# Nanobody design against a MoaD/ThiS family protein

The target is a MoaD/ThiS family protein from Pseudomonadota.

Target sequence: MAHIELPSQLSSLVPAQTCFEITASNLKEVFEQIDEIAPMVRSQIFDSTGAIRQFVGLFLDEHQIHEIGHGMQPVRENSRVVIMMAVAGG

Starting nanobody, numbered sequentially like the target: EVQLQASGGGLVQAGGSLRLSCAASGRTFSILAMAWFRQAPGKEREFVTAIKWKDGSTSYTDSVKGRFTISRDNAKNTVYLEMNSLKPEDTAVYYCATVTVLFRGWEGDEELYNYWGQGTQVTVSS

Backbone model:
């Protein structure tokens, strides 16, 4: 299973915790699975063009993903996907 | 998307047995656990039992322990509920459900199950 960590700023958009597990083979599937239970999360991470929003960091296995593209980056068993949001002014 | 089809309900005398099945189709690779809930007339739907897909670990509500057994067949994407020593208070519509996103405390929390079957009626006469 892949481990997903969302920033605490998004806690109101998820039904339980901001850390949870899914099954996925790539980043495209990760966000599709998140859409099924937390559909408002995607727009907080990506803009309308699909680019990662300013002040959002997307990390796969400790490597920052600067452009998701079609989301074909491979996700392995026990991969960690971490989303971080910088706090403006703080 | 996952589709769930529950079957095997019916009418049985108290002390009797039934076996329910829940077959999954669609994106079955995404399934992390499956569970049975039940809803008796005039009552809220309640958790009965669950099984994790990967390790086969199970949980049961207290009122069914020792009488009900959940099992899985991963090759058929199916879970079974073997119900023995049935009592009139087991009368309910039985629903199967699945999670594809695993949160802490998921077993009894209906809001965390993202796919549900139609339900199958179990009636236990005295």
């Amino acid at each position: 299973m892949a481990h997903i960590e969302l920033p605490s700023q998004l806690s109101s958009l998820v039904p339980a915790q901001t850390c949870f597990e899914i099954t996925a083979s790539n980043l495209k599937e990760v966000f599709e699975q998140i859409d099924e239970i937390a559909p408002m999360v995607r727009s907080q991470i990506f803009d309308s063009t699909g680019a990662i929003r300013q002040f959002v960091g997307l990390f796969l296995d400790e490597h920052q993903i600067h452009e998701i593209g079609h989301g074909m980056q491979p996700v392995r068993e026990n991969s960690r996907v971490v989303i971080m949001m910088a706090v403006a002014g703080g | 998307e996952v589709q769930l089809q529950a079957s095997g309900g019916g009418l049985v005398q108290a002390g009797g047995s039934l076996r329910l099945s829940c077959a999954a189709s669609g994106r079955t690779f995404s399934i992390l656990a499956m569970a049975w809930f039940r809803q008796a007339p005039g009552k809220e739907r309640e958790f009965v039992t669950a099984i994790k897909w990967k390790d086969g670990s199970t949980s049961y509500t207290d009122s069914v322990k020792g009488r009900f057994t959940i099992s899985r067949d991963n090759a058929k994407n199916t879970v079974y509920l073997e119900m023995n020593s049935l009592k009139p208070e087991d009368t309910a519509v039985y629903y199967c459900a699945t999670v594809t996103v695993l949160f802490r405390g998921w077993e009894g929390d209906e809001e965390l199950y993202n796919y549900w079957g139609q339900g199958t009626q179990v009636t236990v006469s005295s």

All structures and binding effects described here are computed, not measured.

## Candidate 1

The binder takes two mutations, leucine 32 to arginine in CDR1 and valine 101 to tyrosine in CDR3. Leu32 rests against target Met1 and Ile22, and Val101 against target Phe20, Ile22 and Ile37. Predicted affinity is much lower, and no reliable complex emerges. A charge and a bulky ring probably both fit poorly on this hydrophobic surface. The starting nanobody remains the working design.

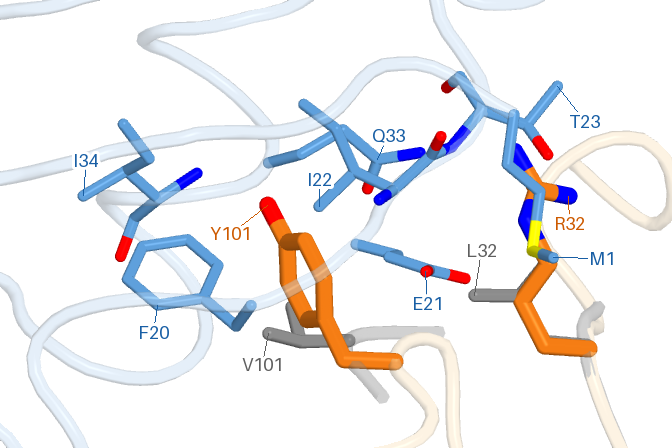
Valine 101 to tyrosine and leucine 32 to arginine, overlaid on the earlier pose near target Met1, Phe20 and Ile22, with old side chains gray, new ones orange and target residues blue. Here and below, any dashes link polar atoms that lie close in one sampled model; the text goes by what most predictions agree on, which may be fewer bonds.

## Candidate 2

In CDR3, threonine 100 goes to isoleucine and phenylalanine 103 to valine. Thr100 only grazes the target, while Phe103 lies against target Pro15, Ala16, Gln17, Phe20 and Ile37. The pair is expected to hurt badly and is dropped. The pose becomes uncertain, perhaps because valine is too small to cover the ring's patch.

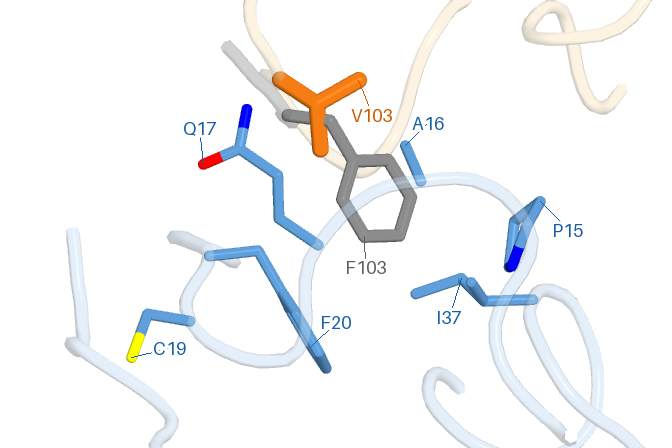
Phenylalanine 103 to valine, with target Pro15, Ala16, Gln17, Phe20 and Ile37.

## Candidate 3

This candidate combines valine 101 to histidine with leucine 112 to tyrosine. Binder Val101 sits on the target's Phe20, Ile22 and Ile37, and binder Leu112 touches its Pro15. It is predicted to bind far more weakly and is discarded. No dependable pose is found; a polar ring may suit valine's hydrophobic site poorly.

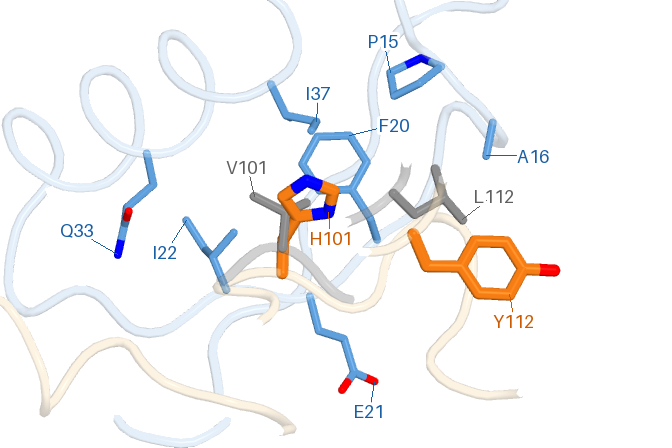
Valine 101 to histidine and leucine 112 to tyrosine, overlaid on the earlier pose near target Pro15, Phe20 and Ile22.

## Candidate 4

The mutations are leucine 32 to alanine and glycine 105 to asparagine. Leu32 contacts target Met1 and Ile22, whereas Gly105 has no lasting partner. Predicted affinity is higher, and this becomes the working design.

Ala32 only brushes Met1, and Asn105 makes no stable contact. Elsewhere, binder Phe29 now meets target Glu29, and binder Phe103 reaches target Val14. A small resettling of the loops could explain the gain, but neither mutation can be credited alone.

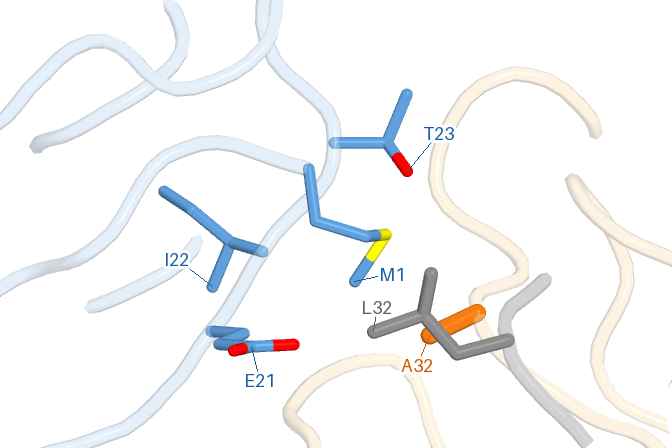
Leucine 32 to alanine, with target Met1 and Ile22.

## Candidate 5

Arginine 27 to phenylalanine in CDR1 comes with leucine 102 to tyrosine in CDR3. Arg27 forms salt bridges with target Glu32 and Glu36. Leu102 touches target Met1 and shares a backbone hydrogen bond with target Glu21. The candidate is far inferior by the score and is set aside. Its placement is unreliable, plausibly because phenylalanine cannot pair with the acidic helix.

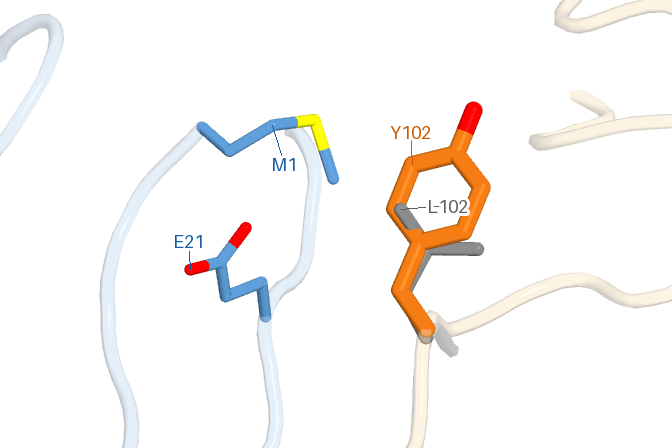
Leucine 102 to tyrosine, with target Met1 and Glu21.

## Candidate 6

Here serine 30 changes to isoleucine and arginine 104 to tyrosine. Binder Ser30 skims target Gln33, and Arg104 has a backbone hydrogen bond to target Gln17. Weaker binding is predicted, so the working design stands. Ile30 presses on Gln33 and Tyr104 keeps the bond, but binder Phe29 leaves target Glu29. Losing a positive charge may also matter against this acidic target.

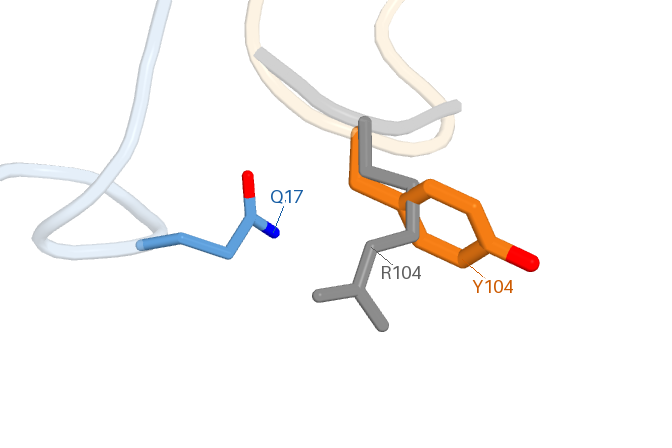
Arginine 104 to tyrosine, with target Gln17.

## Candidate 7

The binder receives lysine 54 to arginine in CDR2, plus threonine 100 to leucine. Lys54 forms a salt bridge with target Glu77, and Thr100 lightly touches target Glu21, Ile22, Gln33, Glu36 and Ile37. This is expected to reduce affinity sharply and is not kept. Arg54 preserves the bridge, Leu100 lies against Glu36, and binder Phe29 loses target Glu29. The larger leucine may crowd the helix.

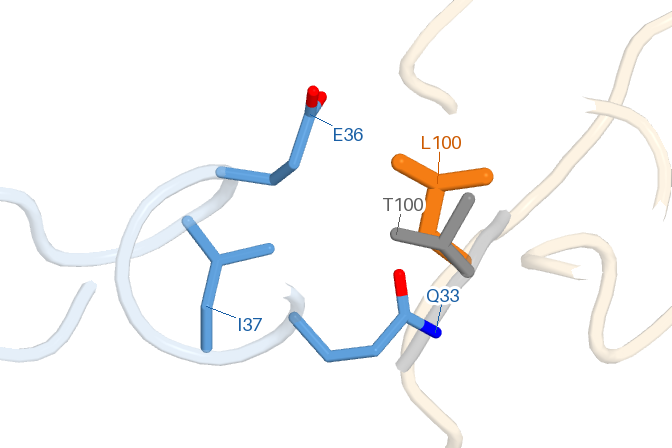
Threonine 100 to leucine, with target Gln33, Glu36 and Ile37.

## Candidate 8

Serine 30 to aspartate is paired with leucine 102 to valine. Ser30 just reaches target Gln33, while Leu102 contacts target Met1 and the backbone of Glu21. Predicted affinity falls steeply, and both are dropped. The complex is no longer placed with confidence. Aspartate may be repelled by the helix's glutamates, and valine offers less reach toward Met1.

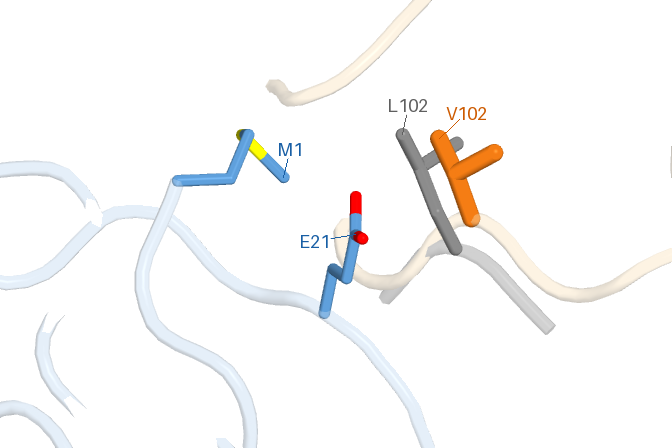
Leucine 102 to valine, overlaid on the earlier pose beside target Met1 and Glu21.

## Candidate 9

The next pair is serine 30 to threonine and valine 101 to proline. Ser30 grazes target Gln33, and Val101 occupies the target's Phe20, Ile22 and Ile37 patch. Binding is predicted to be much weaker, leaving the working design unchanged. No credible pose results. Proline restricts the backbone and could distort the neighboring hydrogen bond from binder Leu102 to target Glu21.

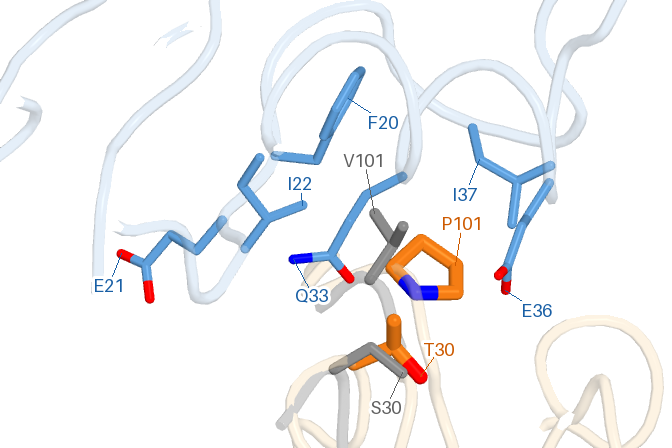
Valine 101 to proline and serine 30 to threonine, overlaid on the earlier pose near target Phe20, Ile22 and Gln33.

## Candidate 10

Two CDR3 residues change, arginine 104 to lysine and glutamate 107 to serine. Arg104 has its backbone bond to target Gln17, and Glu107 has no regular contact. Predicted affinity is about the same, and the mutations are not carried forward. Lys104 retains both the bond and the charge, while Ser107 also lacks a partner, which probably explains the tolerance.

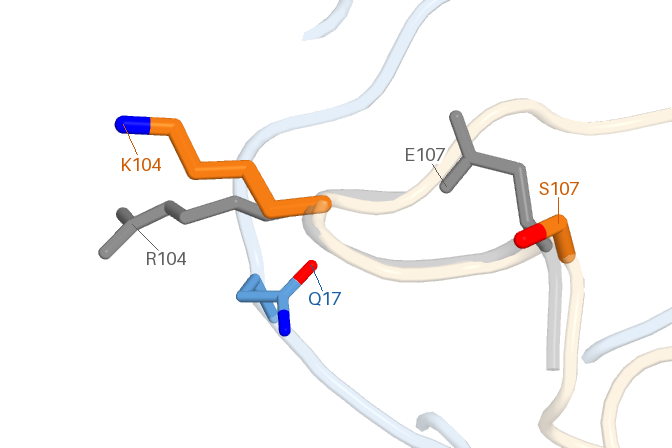
Arginine 104 to lysine and glutamate 107 to serine, with target Gln17.

## Candidate 11

Valine 101 goes to isoleucine and leucine 102 to glutamine. Val101 contacts target Phe20, Ile22 and Ile37, and Leu102 contacts target Met1 and Glu21. By the score the result is far inferior, and it is discarded. Both new residues keep those partners, although binder Phe103 loses target Val14. The contacts hardly explain so large a drop; even one extra carbon at binder position 101 may be too much.

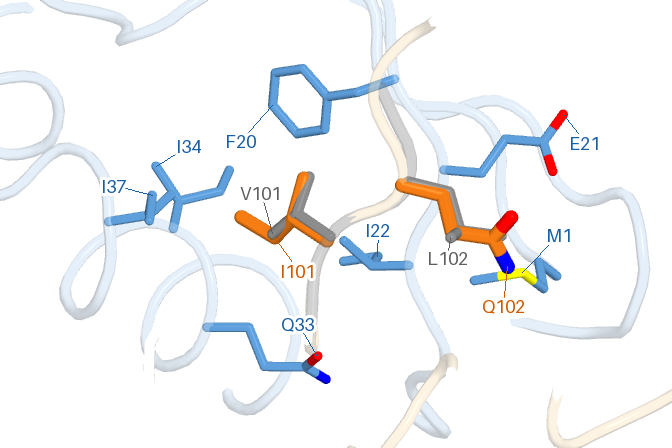
Valine 101 to isoleucine and leucine 102 to glutamine, with target Met1, Phe20, Glu21, Ile22 and Ile37.

## Candidate 12

This candidate carries arginine 27 to histidine and arginine 104 to asparagine. Arg27 pairs with target Glu32 and Glu36, and Arg104 bonds through the backbone to target Gln17. The change is expected to hurt greatly and is rejected. The pose is uncertain. Two positive charges disappear, and the shorter, mostly neutral histidine is unlikely to replace the salt bridges.

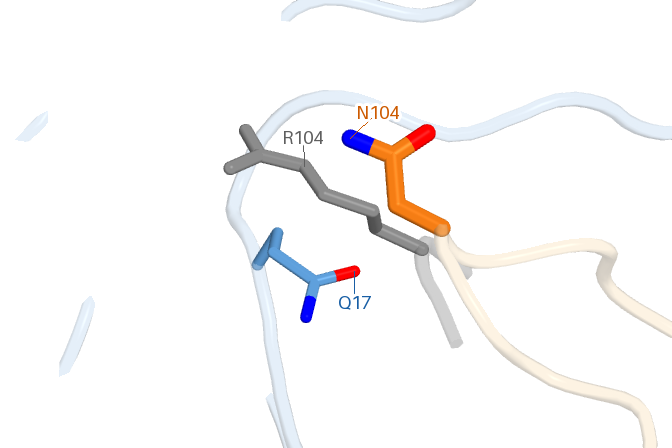
Arginine 104 to asparagine, with target Gln17.

## Candidate 13

Serine 30 to leucine accompanies phenylalanine 103 to isoleucine. Ser30 brushes target Gln33, while Phe103 covers target Val14 through Gln17, as well as Phe20. Predicted affinity is far lower, so neither is retained. The model finds no trustworthy arrangement. As with valine earlier, a branched side chain at binder position 103 probably cannot replace the broad, flat ring.

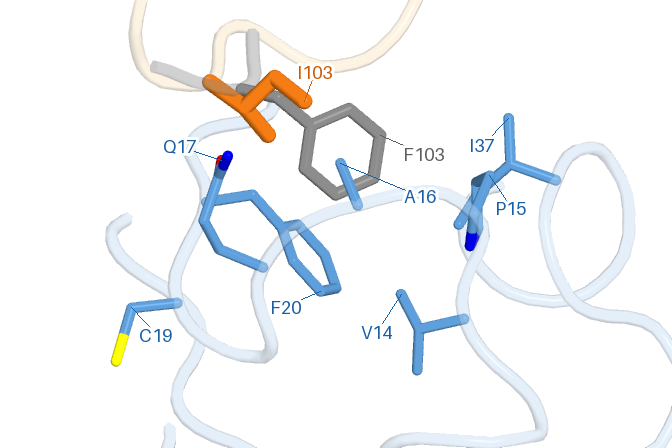
Phenylalanine 103 to isoleucine, overlaid on the earlier pose among target Val14, Pro15, Ala16, Gln17 and Phe20.

## Candidate 14

The mutations are alanine 32 to phenylalanine and leucine 102 to lysine. Ala32 scarcely reaches target Met1, and Leu102 touches Met1 while bonding to the backbone of target Glu21. The candidate is predicted to bind more tightly and becomes the working design.

Phe32 now rests on Met1. Lys102 keeps the backbone bond, lies along Met1 and Glu21, and adds a salt bridge to Glu21. Lysine probably suits this spot because it has a hydrocarbon stem and a charged tip. Binder Glu1 and Tyr115 gain contacts with target Glu36, and binder Leu112 with target Ala16, while binder Phe103 loses target Val14.

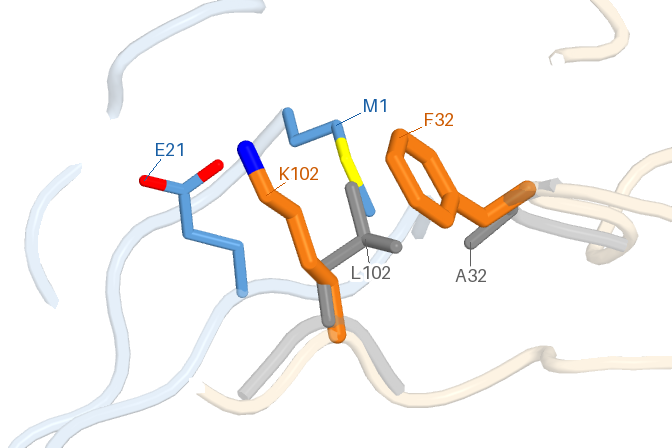
Leucine 102 to lysine and alanine 32 to phenylalanine, with target Met1 and Glu21.

## Candidate 15

Lysine 102 returns to leucine, together with glutamate 107 to serine. Lys102 holds target Met1 and Glu21, and Glu107 has no steady partner. A large loss of affinity is predicted, and the working design stays. Leu102 keeps the packing and backbone bond but cannot form the salt bridge, and Ser107 remains unengaged. Since Ser107 appeared harmless in candidate 10, losing the lysine is the likelier cause.

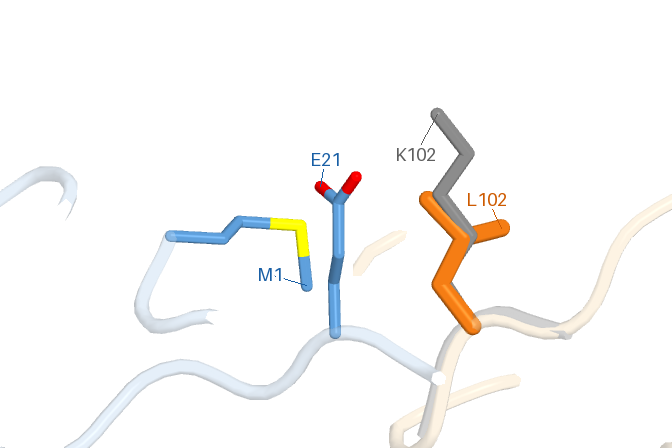
Lysine 102 to leucine, with target Met1 and Glu21.

## Candidate 16

Lysine 54 to isoleucine is combined with phenylalanine 103 to tyrosine. Lys54 by now has no stable contact, while Phe103 lies on target Pro15, Ala16, Gln17, Phe20 and Ile37. The pair is expected to reduce affinity substantially and is dropped.

Ile54 finds no partner, and Tyr103 retains only Gln17 and Phe20. Binder Phe29, Arg104 and Leu112 also lose packing against target Glu29, Gln17 and Pro15, respectively. The added hydroxyl may push the ring out of place.

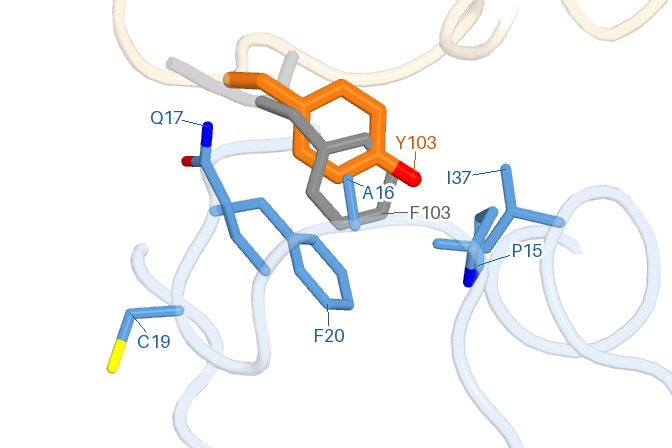
Phenylalanine 103 to tyrosine, with target Pro15, Ala16, Gln17, Phe20 and Ile37.

## Candidate 17

Here valine 101 changes to histidine and tyrosine 115 to arginine. Val101 sits on target Phe20, Ile22 and Ile37, and Tyr115 leans on target Glu36 and hydrogen-bonds to it. Much weaker binding is predicted, and the candidate is set aside. Again no reliable pose appears. Histidine is shared with candidate 3, making it the stronger suspect.

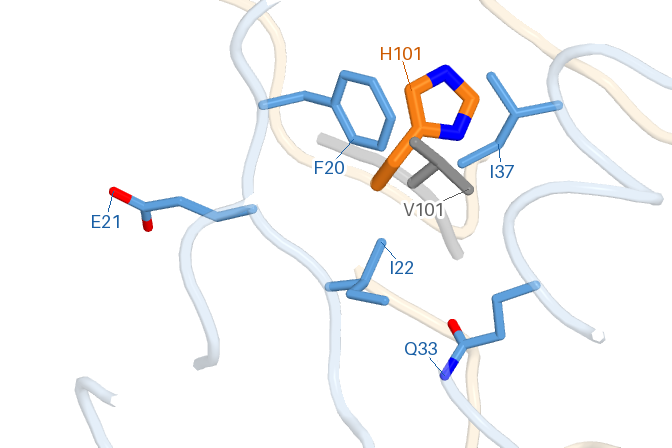
Valine 101 to histidine, with target Phe20, Ile22 and Ile37.

## Candidate 18

Both mutations fall in CDR1, arginine 27 to tyrosine and serine 30 to leucine. Arg27 bridges to target Glu32 and Glu36, and Ser30 skims target Gln33. Predicted affinity is much lower, so neither is kept.

Leu30 meets Gln33, but Tyr27 has no lasting contact and the nanobody shifts. Binder Glu1 and Tyr115 lose contacts with target Glu36, and binder Phe29 with target Glu29. This suggests that the arginine anchors CDR1 to the helix.

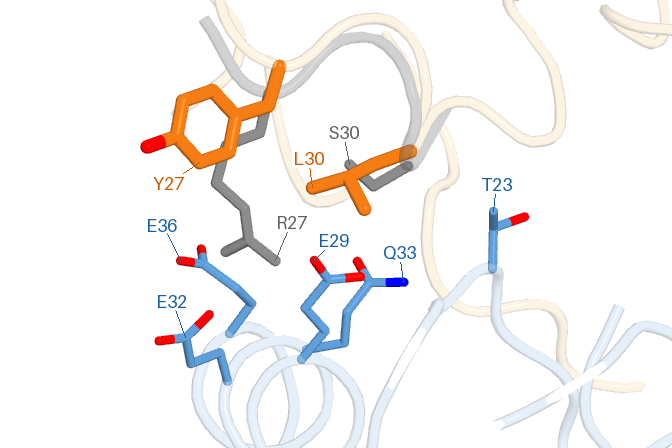
Arginine 27 to tyrosine and serine 30 to leucine, with target Glu29, Glu32, Gln33 and Glu36.

## Candidate 19

Serine 30 goes to lysine and asparagine 114 to glutamine. Ser30 grazes target Gln33, and CDR3's Asn114 lightly touches target Glu36 and Ile37. The pair is expected to enhance affinity and is adopted.

Lys30 lies along Gln33 and forms a salt bridge with Glu36, while the longer Gln114 reaches Ile37. Either could supply the gain, which comes despite several costs. Binder Glu1 trades its backbone bond to Glu36 for a close approach of like charges, binder Lys102 loses its bridge to target Glu21, and binder Arg104 loses packing on target Gln17.

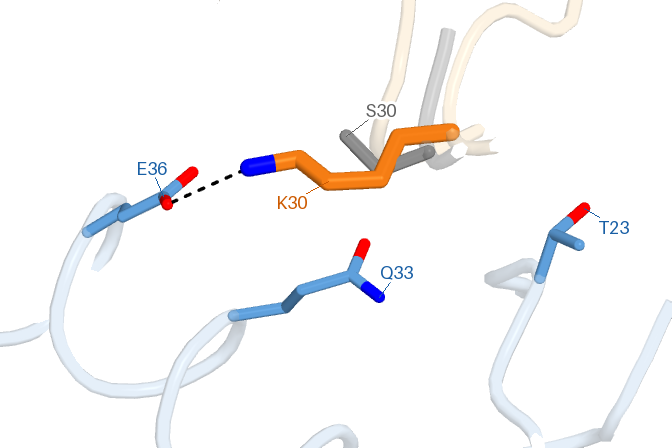
Serine 30 to lysine, with target Gln33 and Glu36.

## What the predictions favor

Candidate 19 is the best overall, with a confidently modelled interface and much higher predicted affinity than the start. It carries five changes: Lys30, Phe32, Lys102, Asn105 and Gln114.

Final sequence: EVQLQASGGGLVQAGGSLRLSCAASGRTFKIFAMAWFRQAPGKEREFVTAIKWKDGSTSYTDSVKGRFTISRDNAKNTVYLEMNSLKPEDTAVYYCATVTVKFRNWEGDEELYQYWGQGTQVTVSS

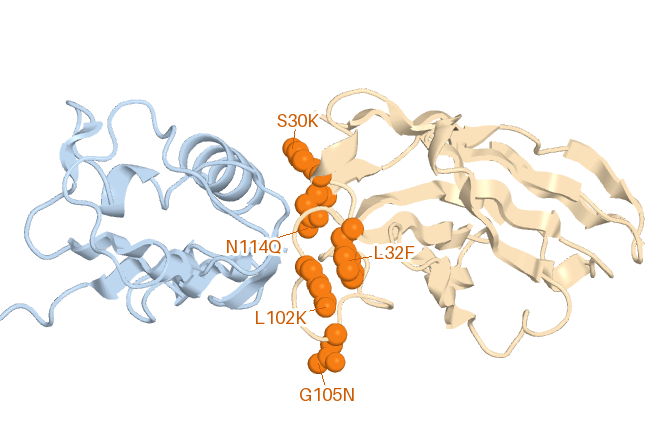
The final complex, with the target pale blue, the binder pale orange and the changed side chains as orange spheres.

Mutations always come in pairs, so preferences at single positions are inferences. The predictions favor a hydrophobic CDR3 core, with binder Val101 on target Phe20, Ile22 and Ile37, and binder Phe103 across target Pro15 to Gln17, Phe20 and Ile37. Between them, lysine is preferred at binder position 102, bonded to the backbone of target Glu21, although its salt bridge does not persist.

Around this core, long positive side chains suit the acidic helix, with binder Arg27 facing target Glu32 and binder Lys30 facing target Glu36. Binder position 104 accepts arginine or lysine. Binder Phe29, Phe32, Gln114 and Tyr115 add contacts with target Glu29, Met1, Ile37 and Glu36, respectively.

The predictions argue against replacing binder Arg27, Val101 or Phe103, even with close relatives. They also disfavor bulky hydrophobic residues at binder position 100, and acidic or hydrophobic ones at binder position 30.